A binder for this site on a bacterial HD domain-containing protein faced a mixed chemical problem: aromatic and aliphatic side chains lay beside polar groups, charges and exposed loop backbone. Covering nonpolar surface is generally favorable, whereas burying a polar group costs it its hydrogen bonds to water.

Target sequence: MTLNRQNILDFFPALNEVTNKQWVDTACDIWIEAFEKSDWKDVQDAQFAMRAPNVPLVQHTNSVVDNALKVAKRTITEYNYPLDLDILIISGVLHDVCKLEEMTYAEGGVGTSKKSDIGAIYQHGFLSGFYAQKYNLPKEVVAFCVSHAGQSKLLPKTKEELILFYCDVMDADLHFMEANVPLTLEVD

The starting design was a 63-residue minibinder with three helices: MKSLEEELDEFAKIFVFNYGPDFKLYVKANAPDDGDDDSDDGKFSKEFSEKFLKHFDEEYAKR

In silico complex, binder last:
Amino acid sequence: MTLNRQNILDFFPALNEVTNKQWVDTACDIWIEAFEKSDWKDVQDAQFAMRAPNVPLVQHTNSVVDNALKVAKRTITEYNYPLDLDILIISGVLHDVCKLEEMTYAEGGVGTSKKSDIGAIYQHGFLSGFYAQKYNLPKEVVAFCVSHAGQSKLLPKTKEELILFYCDVMDADLHFMEANVPLTLEVD
Amino acid sequence: MKSLEEELDEFAKIFVFNYGPDFKLYVKANAPDDGDDDSDDGKFSKEFSEKFLKHFDEEYAKR
Repeated sequence: MTLNRQNILDFFPALNEVTNKQWVDTACDIWIEAFEKSDWKDVQDAQFAMRAPNVPLVQHTNSVVDNALKVAKRTITEYNYPLDLDILIISGVLHDVCKLEEMTYAEGGVGTSKKSDIGAIYQHGFLSGFYAQKYNLPKEVVAFCVSHAGQSKLLPKTKEELILFYCDVMDADLHFMEANVPLTLEVD
Repeated sequence: MKSLEEELDEFAKIFVFNYGPDFKLYVKANAPDDGDDDSDDGKFSKEFSEKFLKHFDEEYAKR
């Protein structure tokens, strides 16, 4: 499969609401680069997590971003709290992108995944933050990517981080509950 | 020109400089302990955790 910018825009409709169009192009190009460096033959074969099969990475990413955008808009409408929707959307679209490189096909075929050689050393959040820094995205995007995963979370420092954190955990734990595996909320 | 590992090491050093001690605590909290599968639940690998904490201590020692 050849992946292009229009494919990324179609996967993540929230990108159409980003005002900084250079950041949109950069986010698309990061997805394309990570896919091209991956073992995946179709970007939609990439999985959200090894322990919750049959959840495409693209679908999880879109659900997090779409839910976060809805929460952010409601927060603005109901409370008139300022939120940077560009940071919110770009951070959400990129936060898991390096799961494309962190994982590869497993023996069970499409719907399953296993760690790649690079994923055995580097965690996807750190790799996603590396791309964001390399391509000069804002420090807020870099910071969210690097720190979003894990059982012991850093405290969110912005409303964008707070919203994305809860939307990411909610989507992930719905999949883990459906798969009958431990939730990320089962800390300690 | 630069290997991926060299680029990632440079990124780790830049990240320590810009984001500092909060991330050190995060890495420690998500480092594997004995018997853990270091690939699950967003944990950092043992190799990464040791390398990052070394970078942090080196950059802090310069202050």

All structures and binding outcomes here were predicted by computation, and none was observed experimentally. Each variant changed the binder and was compared with the best design so far, initially the starting design.

## Variant 1: positions 4 and 11

Following p.Leu4Ile and p.Phe11Ile, the complex was predicted to be less stable. In binder helix 1, Leu4 had rested on target Ile118 and Phe130, while Phe11 had covered target Phe126, Gly129, Phe130, Gln133, Val142 and Val146. The variant could not be placed reliably. Isoleucine, branched near the backbone, may have fitted this largely nonpolar surface poorly.

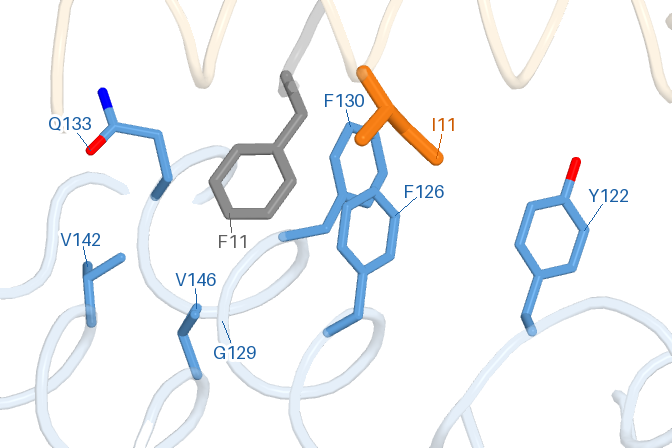
Binder p.Phe11Ile, old side chain gray and new orange, with target residues including Phe126, Phe130 and Val146 in blue. The close-ups each come from a single predicted structure, whose polar contacts are dashed; the text follows the consensus of the predictions, so the two can differ.

## Variant 2: position 41

The predicted binding outcome for p.Asp41Leu, against the starting design, was a loss. Binder loop residue Asp41 had only grazed target Arg51, Gly150 and Gln151, and no dependable arrangement emerged with leucine. Such faint contacts did not explain the result.

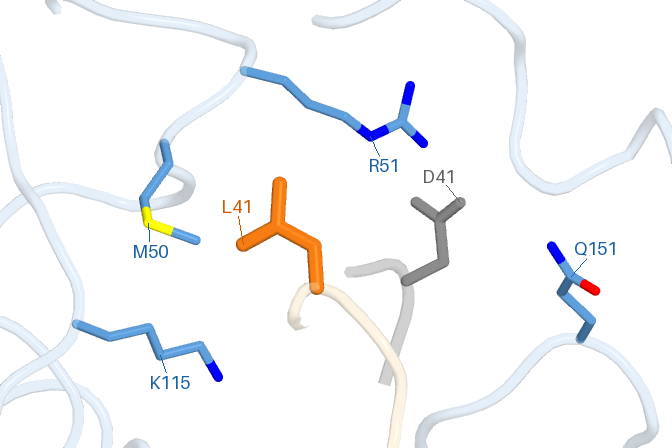
Binder p.Asp41Leu, overlaid on the earlier pose, near target Met50, Arg51, Lys115 and Gln151.

## Variant 3: positions 22 and 43

Next came p.Asp22Trp with p.Lys43Leu, which tended to worsen modelled binding. Asp22, in binder helix 2, had formed a salt bridge with target Lys157, while binder loop residue Lys43 had brushed target Gln123 and Gln151. The new placement was uncertain. Losing the charge pair was a plausible cause, though neither change was tested alone.

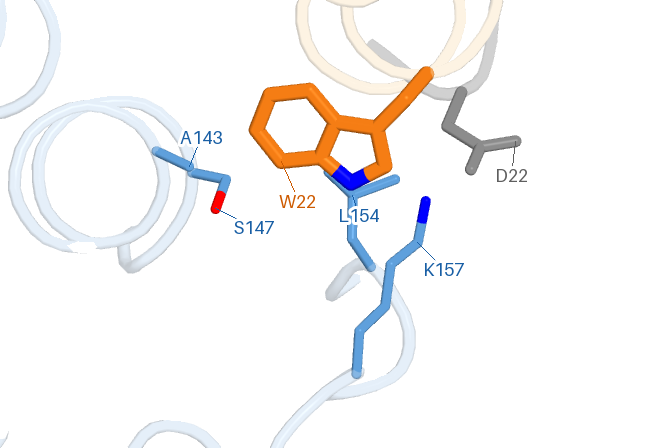
Binder p.Asp22Trp, overlaid on the earlier pose, near target Leu154 and Lys157.

## Variant 4: position 11

The p.Phe11Ile variant's predicted affinity probably sank below that of the starting design. No trustworthy binding geometry emerged. This isolated one change from variant 1 and suggested that, in this background, the binder relied on the ring's reach from target Phe126 and Phe130 to Val142 and Val146.

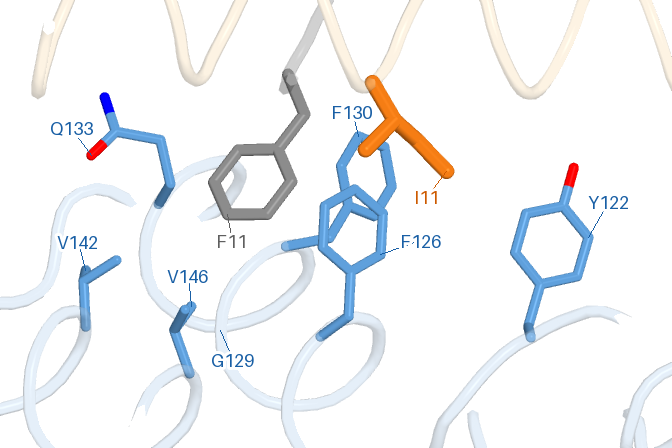
Binder p.Phe11Ile among target Phe126, Phe130, Val142 and Val146.

## Variant 5: positions 30 and 48

Following p.Asn30Tyr and p.Phe48Val, the computed complex was far more stable, and this became the best design so far. In binder helix 2, Asn30 had touched target Gly150 and hydrogen-bonded to the backbone of Gln151 and Ser152. Tyrosine kept the Ser152 bond and lay against target Gln123, Gln151 and Ser152. In binder helix 3, Val48 retained target Tyr122 but gave up Phe126.

The binder also shifted, bringing its Phe15 onto target Phe126 and its Tyr26 onto target Val146. Adding one ring while removing another may have allowed better seating, but the credit could not be divided.

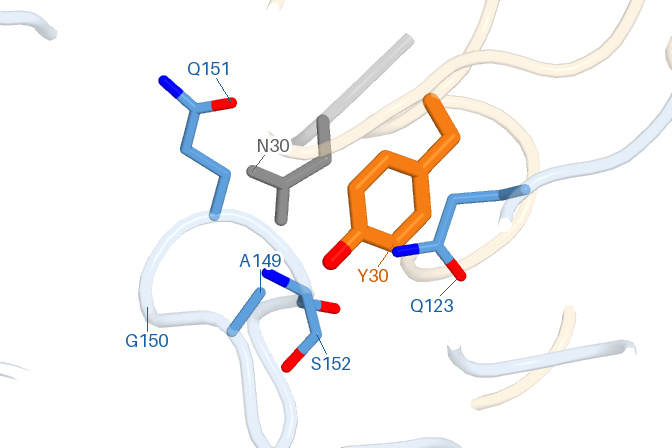
Binder p.Asn30Tyr beside target Gln123, Gln151 and Ser152.

## Variant 6: positions 19, 25, 48 and 55

For p.Tyr19Met, p.Leu25Glu, p.Val48Thr and p.His55Ile together, the predicted outcome against variant 5 was a gain, and all were carried forward. Binder position 19, in helix 1, traded packing against target Leu154 for a glancing contact with Ala143. Binder position 25 stayed peripheral, 48 still met target Tyr122, and 55 still lacked a persistent contact.

Elsewhere, binder Tyr26 picked up packing with target Gln123 and binder Tyr30 with target Ala149, although both lost other contacts. No single change clearly explained the gain.

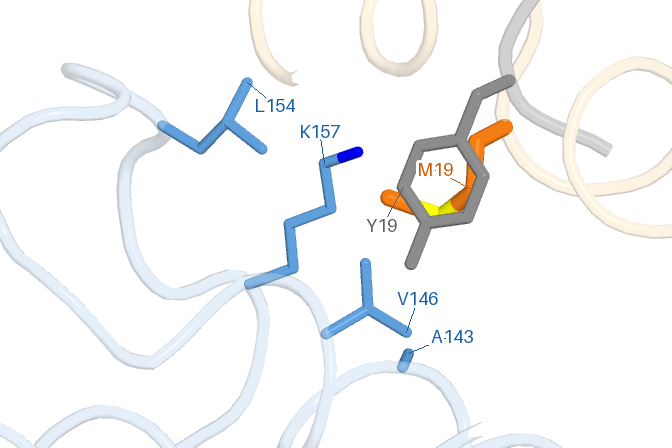
Binder p.Tyr19Met near target Ala143, Val146 and Leu154.

## Variant 7: position 11

Here p.Phe11Ile tended to leave predicted binding alone, and it was not kept. Isoleucine held target Phe126, Phe130 and Gln133 but lost Gly129, Val142 and Val146. Binder Phe15, one helical turn away, newly reached target Gly129, Gln133 and Val142. That compensation may explain why a change that hurt the starting design was tolerated here.

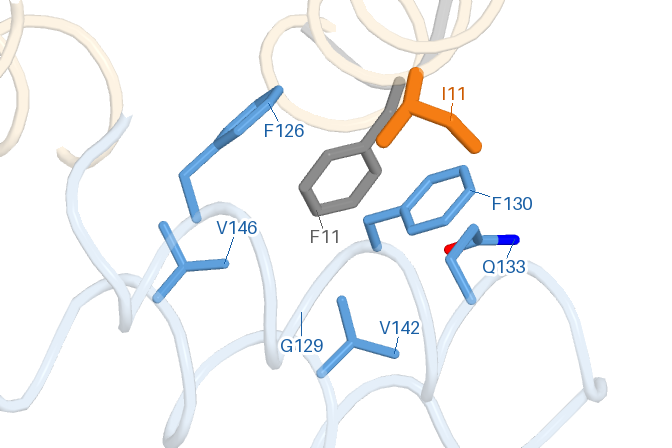
Binder p.Phe11Ile with target Phe126, Gly129, Phe130 and Gln133.

## Variant 8: positions 25, 41, 48 and 52

With p.Glu25Lys, p.Asp41Glu, p.Thr48Val and p.Phe52Tyr, expected affinity probably stayed level with variant 6, which remained the best design so far. Binder Lys25 added a hydrogen bond to the backbone of target Lys153. Binder Glu41 kept its backbone bond to target Gln123 and leaned on Gln151, while binder Val48 and Tyr52 preserved contacts with target Tyr122 and Phe126, respectively. The added contacts brought no evident net benefit.

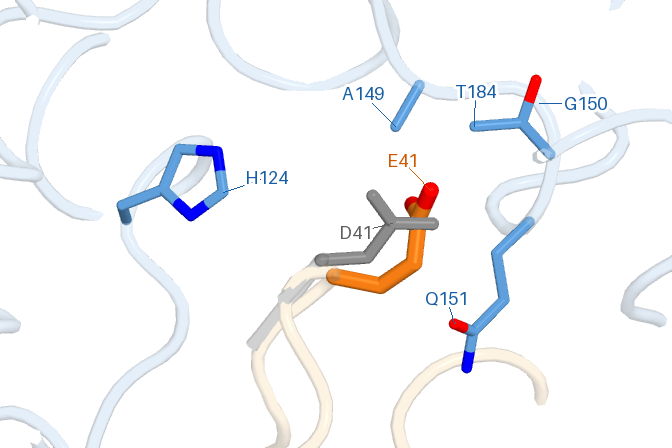
Binder p.Asp41Glu near target His124, Ala149 and Gln151.

## Variant 9: position 26

Following p.Tyr26Leu, the modelled complex was about equally stable, so tyrosine stayed. In binder helix 2, Tyr26 had contacted target Gln123, Phe126 and Val146, hydrogen-bonding to Gln123 and the Phe126 backbone. Leucine instead settled against target Val146, Ser147 and Leu154, and binder Tyr30 gained a bond to the target's Val146 backbone. This rearrangement possibly offset the lost bonds.

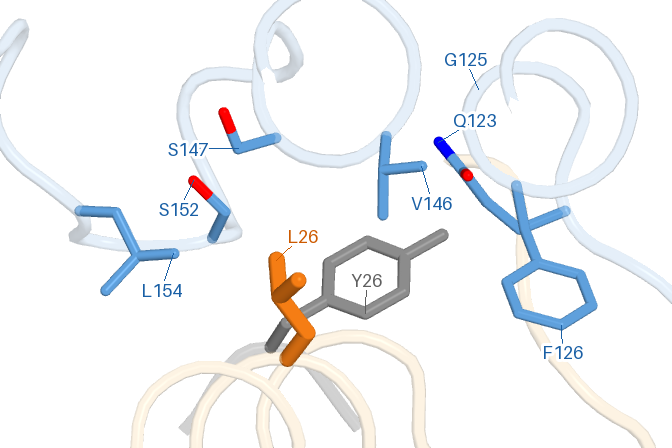
Binder p.Tyr26Leu among target Gln123, Phe126, Val146 and Leu154.

## Variant 10: positions 26 and 29

The computed binding outcome for p.Tyr26Phe with p.Ala29Ser, relative to variant 6, was a loss. Binder Phe26 still met target Phe126 and Val146 but lacked the hydroxyl for hydrogen bonding. Binder Ser29 only skimmed target Ser152, where alanine had packed. Phenylalanine may have lost tyrosine's bonds without leucine's compensating rearrangement, although serine could also have been responsible.

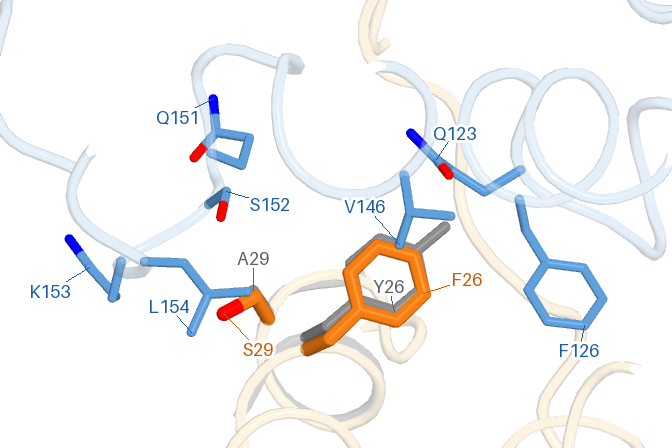
Binder p.Tyr26Phe and p.Ala29Ser with target Gln123, Phe126, Val146 and Ser152.

## Variant 11: positions 7, 12, 43 and 52

Together, p.Glu7Leu, p.Ala12Glu, p.Lys43Arg and p.Phe52Leu tended to worsen predicted binding greatly. Binder Glu7 had touched target Phe130 and paired with Lys134, binder Ala12 and Phe52 had both met target Phe126, and binder Lys43 had been marginal. The new contacts could not be assigned reliably. Pressing a carboxylate against target Phe126 while removing an aromatic partner was one plausible explanation.

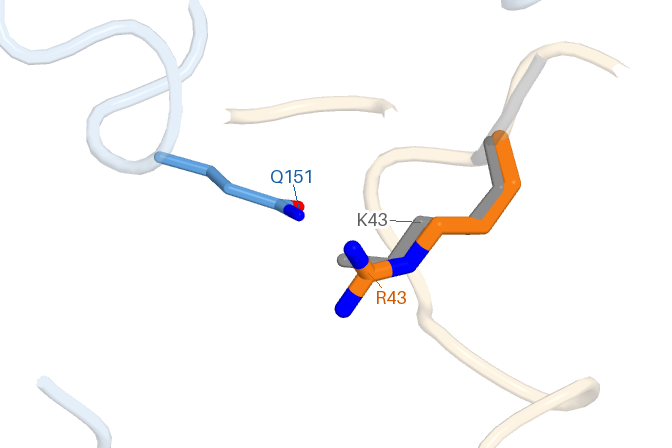
Binder p.Lys43Arg near target Gln151.

## Variant 12: positions 14 and 30

With p.Ile14Tyr and p.Tyr30Ser, predicted affinity probably stayed level with the best design so far, and neither was kept. Binder position 14, in helix 1, still met target Gln133. Binder Ser30 gave up tyrosine's packing against target Gln123, Ala149 and Gln151. The contacts did not explain this tolerance, which cautioned against crediting variant 5 to binder Tyr30 alone.

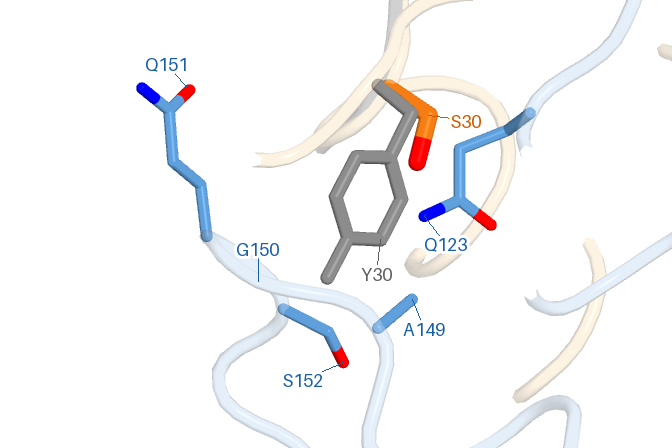
Binder p.Tyr30Ser beside target Gln123, Ala149 and Gln151.

## Variant 13: positions 4 and 8

Following p.Leu4His and p.Leu8Lys, the complex was predicted to be far less stable. In binder helix 1, His4 lost target Phe130 and scarcely reached target Lys37. Binder Lys8 occupied leucine's place among target Tyr122, Phe126, Leu127 and Phe130. Burying a charge there was probably costly despite the unchanged neighbors, though histidine may have contributed.

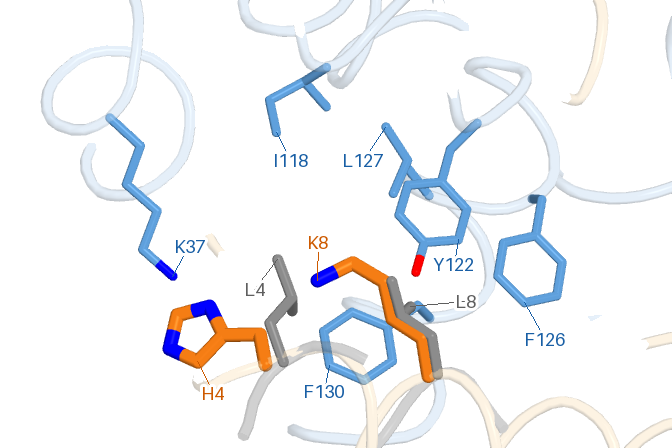
Binder p.Leu8Lys and p.Leu4His with target Lys37, Tyr122, Phe126, Leu127 and Phe130.

## Variant 14: position 15

The predicted binding outcome for p.Phe15Met, against variant 6, was a gain, making this the best design so far. In binder helix 1, phenylalanine had contacted target Val146, whereas methionine reached Val142 as well. Binder Met19 also gained target Val146 and binder Phe23 gained target Phe126, although binder Glu7 lost its salt bridge. The flexible side chain probably let neighboring nonpolar groups fit more closely.

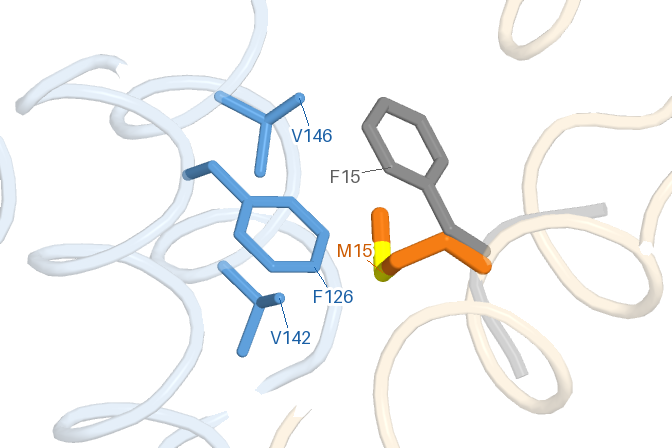
Binder p.Phe15Met with target Phe126, Val142 and Val146.

## Variant 15: positions 11 and 38

Next came p.Phe11Leu with p.Asp38Gln, which tended to worsen computed binding relative to variant 14. Binder Leu11 lost target Gly129, Val142 and Val146, while binder loop position 38 remained in faint contact with target Met50 and Lys115. The missing ring seemed the likelier cause, since binder position 15 gained no compensating contacts this time.

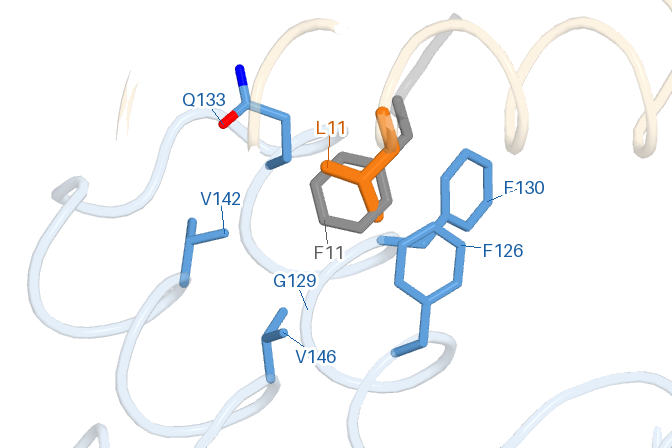
Binder p.Phe11Leu among target Phe126, Phe130, Val142 and Val146.

## Variant 16: positions 11, 22, 25 and 40

With p.Phe11Leu, p.Asp22Tyr, p.Glu25Gln and p.Asp40Pro, predicted affinity probably sank far below that of variant 14. Binder Leu11 again covered less surface, and binder Tyr22 touched target Lys157 without a salt bridge. In the binder loop, Pro40 lost aspartate's salt bridge to target Arg51 and its bonds to the backbone of target Met50 and Arg51, merely resting on target Arg51 and Phe176. Together these losses probably outweighed a new bond from binder Gln25 to the target's Ser152 backbone.

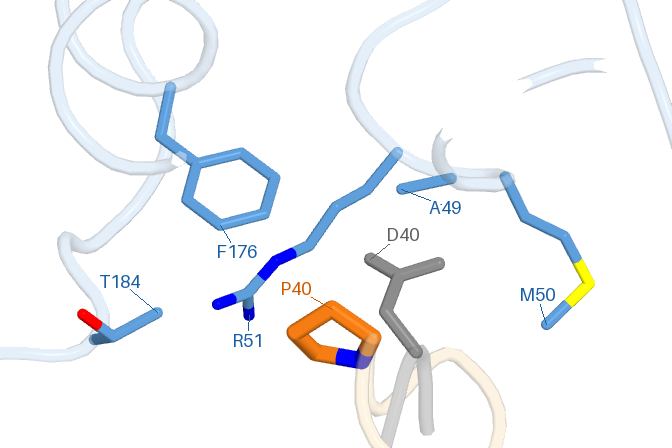
Binder p.Asp40Pro near target Ala49, Met50, Arg51 and Phe176.

## What the predictions favored

Variant 14 was the overall best and ranked far above the start in predicted binding. It carried p.Phe15Met, p.Tyr19Met, p.Leu25Glu, p.Asn30Tyr, p.Phe48Thr and p.His55Ile.

Final sequence: MKSLEEELDEFAKIMVFNMGPDFKEYVKAYAPDDGDDDSDDGKFSKETSEKFLKIFDEEYAKR

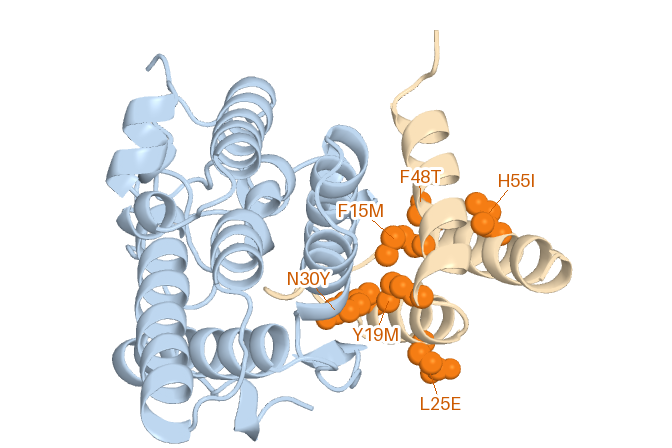
The whole final complex, with the target pale blue, the binder pale orange and side chains differing from the start as orange spheres.

The predictions favored a nonpolar face on binder helix 1 against target Phe126, Phe130, Val142 and Val146: leucines at 4 and 8, phenylalanine at 11, small alanine at 12 and flexible methionines at 15 and 19. Only Met15 was isolated as an improvement.

In binder helix 2, the best model combined packing with hydrogen bonding through Tyr26 and Tyr30, although leucine at 26 was tolerated, as was serine at 30 alongside Tyr14. Acidic binder residues Asp22 and Asp40 matched target Lys157 and Arg51, respectively, and a compact threonine or valine at binder position 48 sufficed against target Tyr122.

On evidence mostly from combined changes, the predictions argued against charges at binder positions 8 and 12, removing the carboxylates at 22 and 40, and placing leucine at 41. They also disfavored giving up the ring at 11 or the hydrogen bonds at 26 unless other contacts took their place.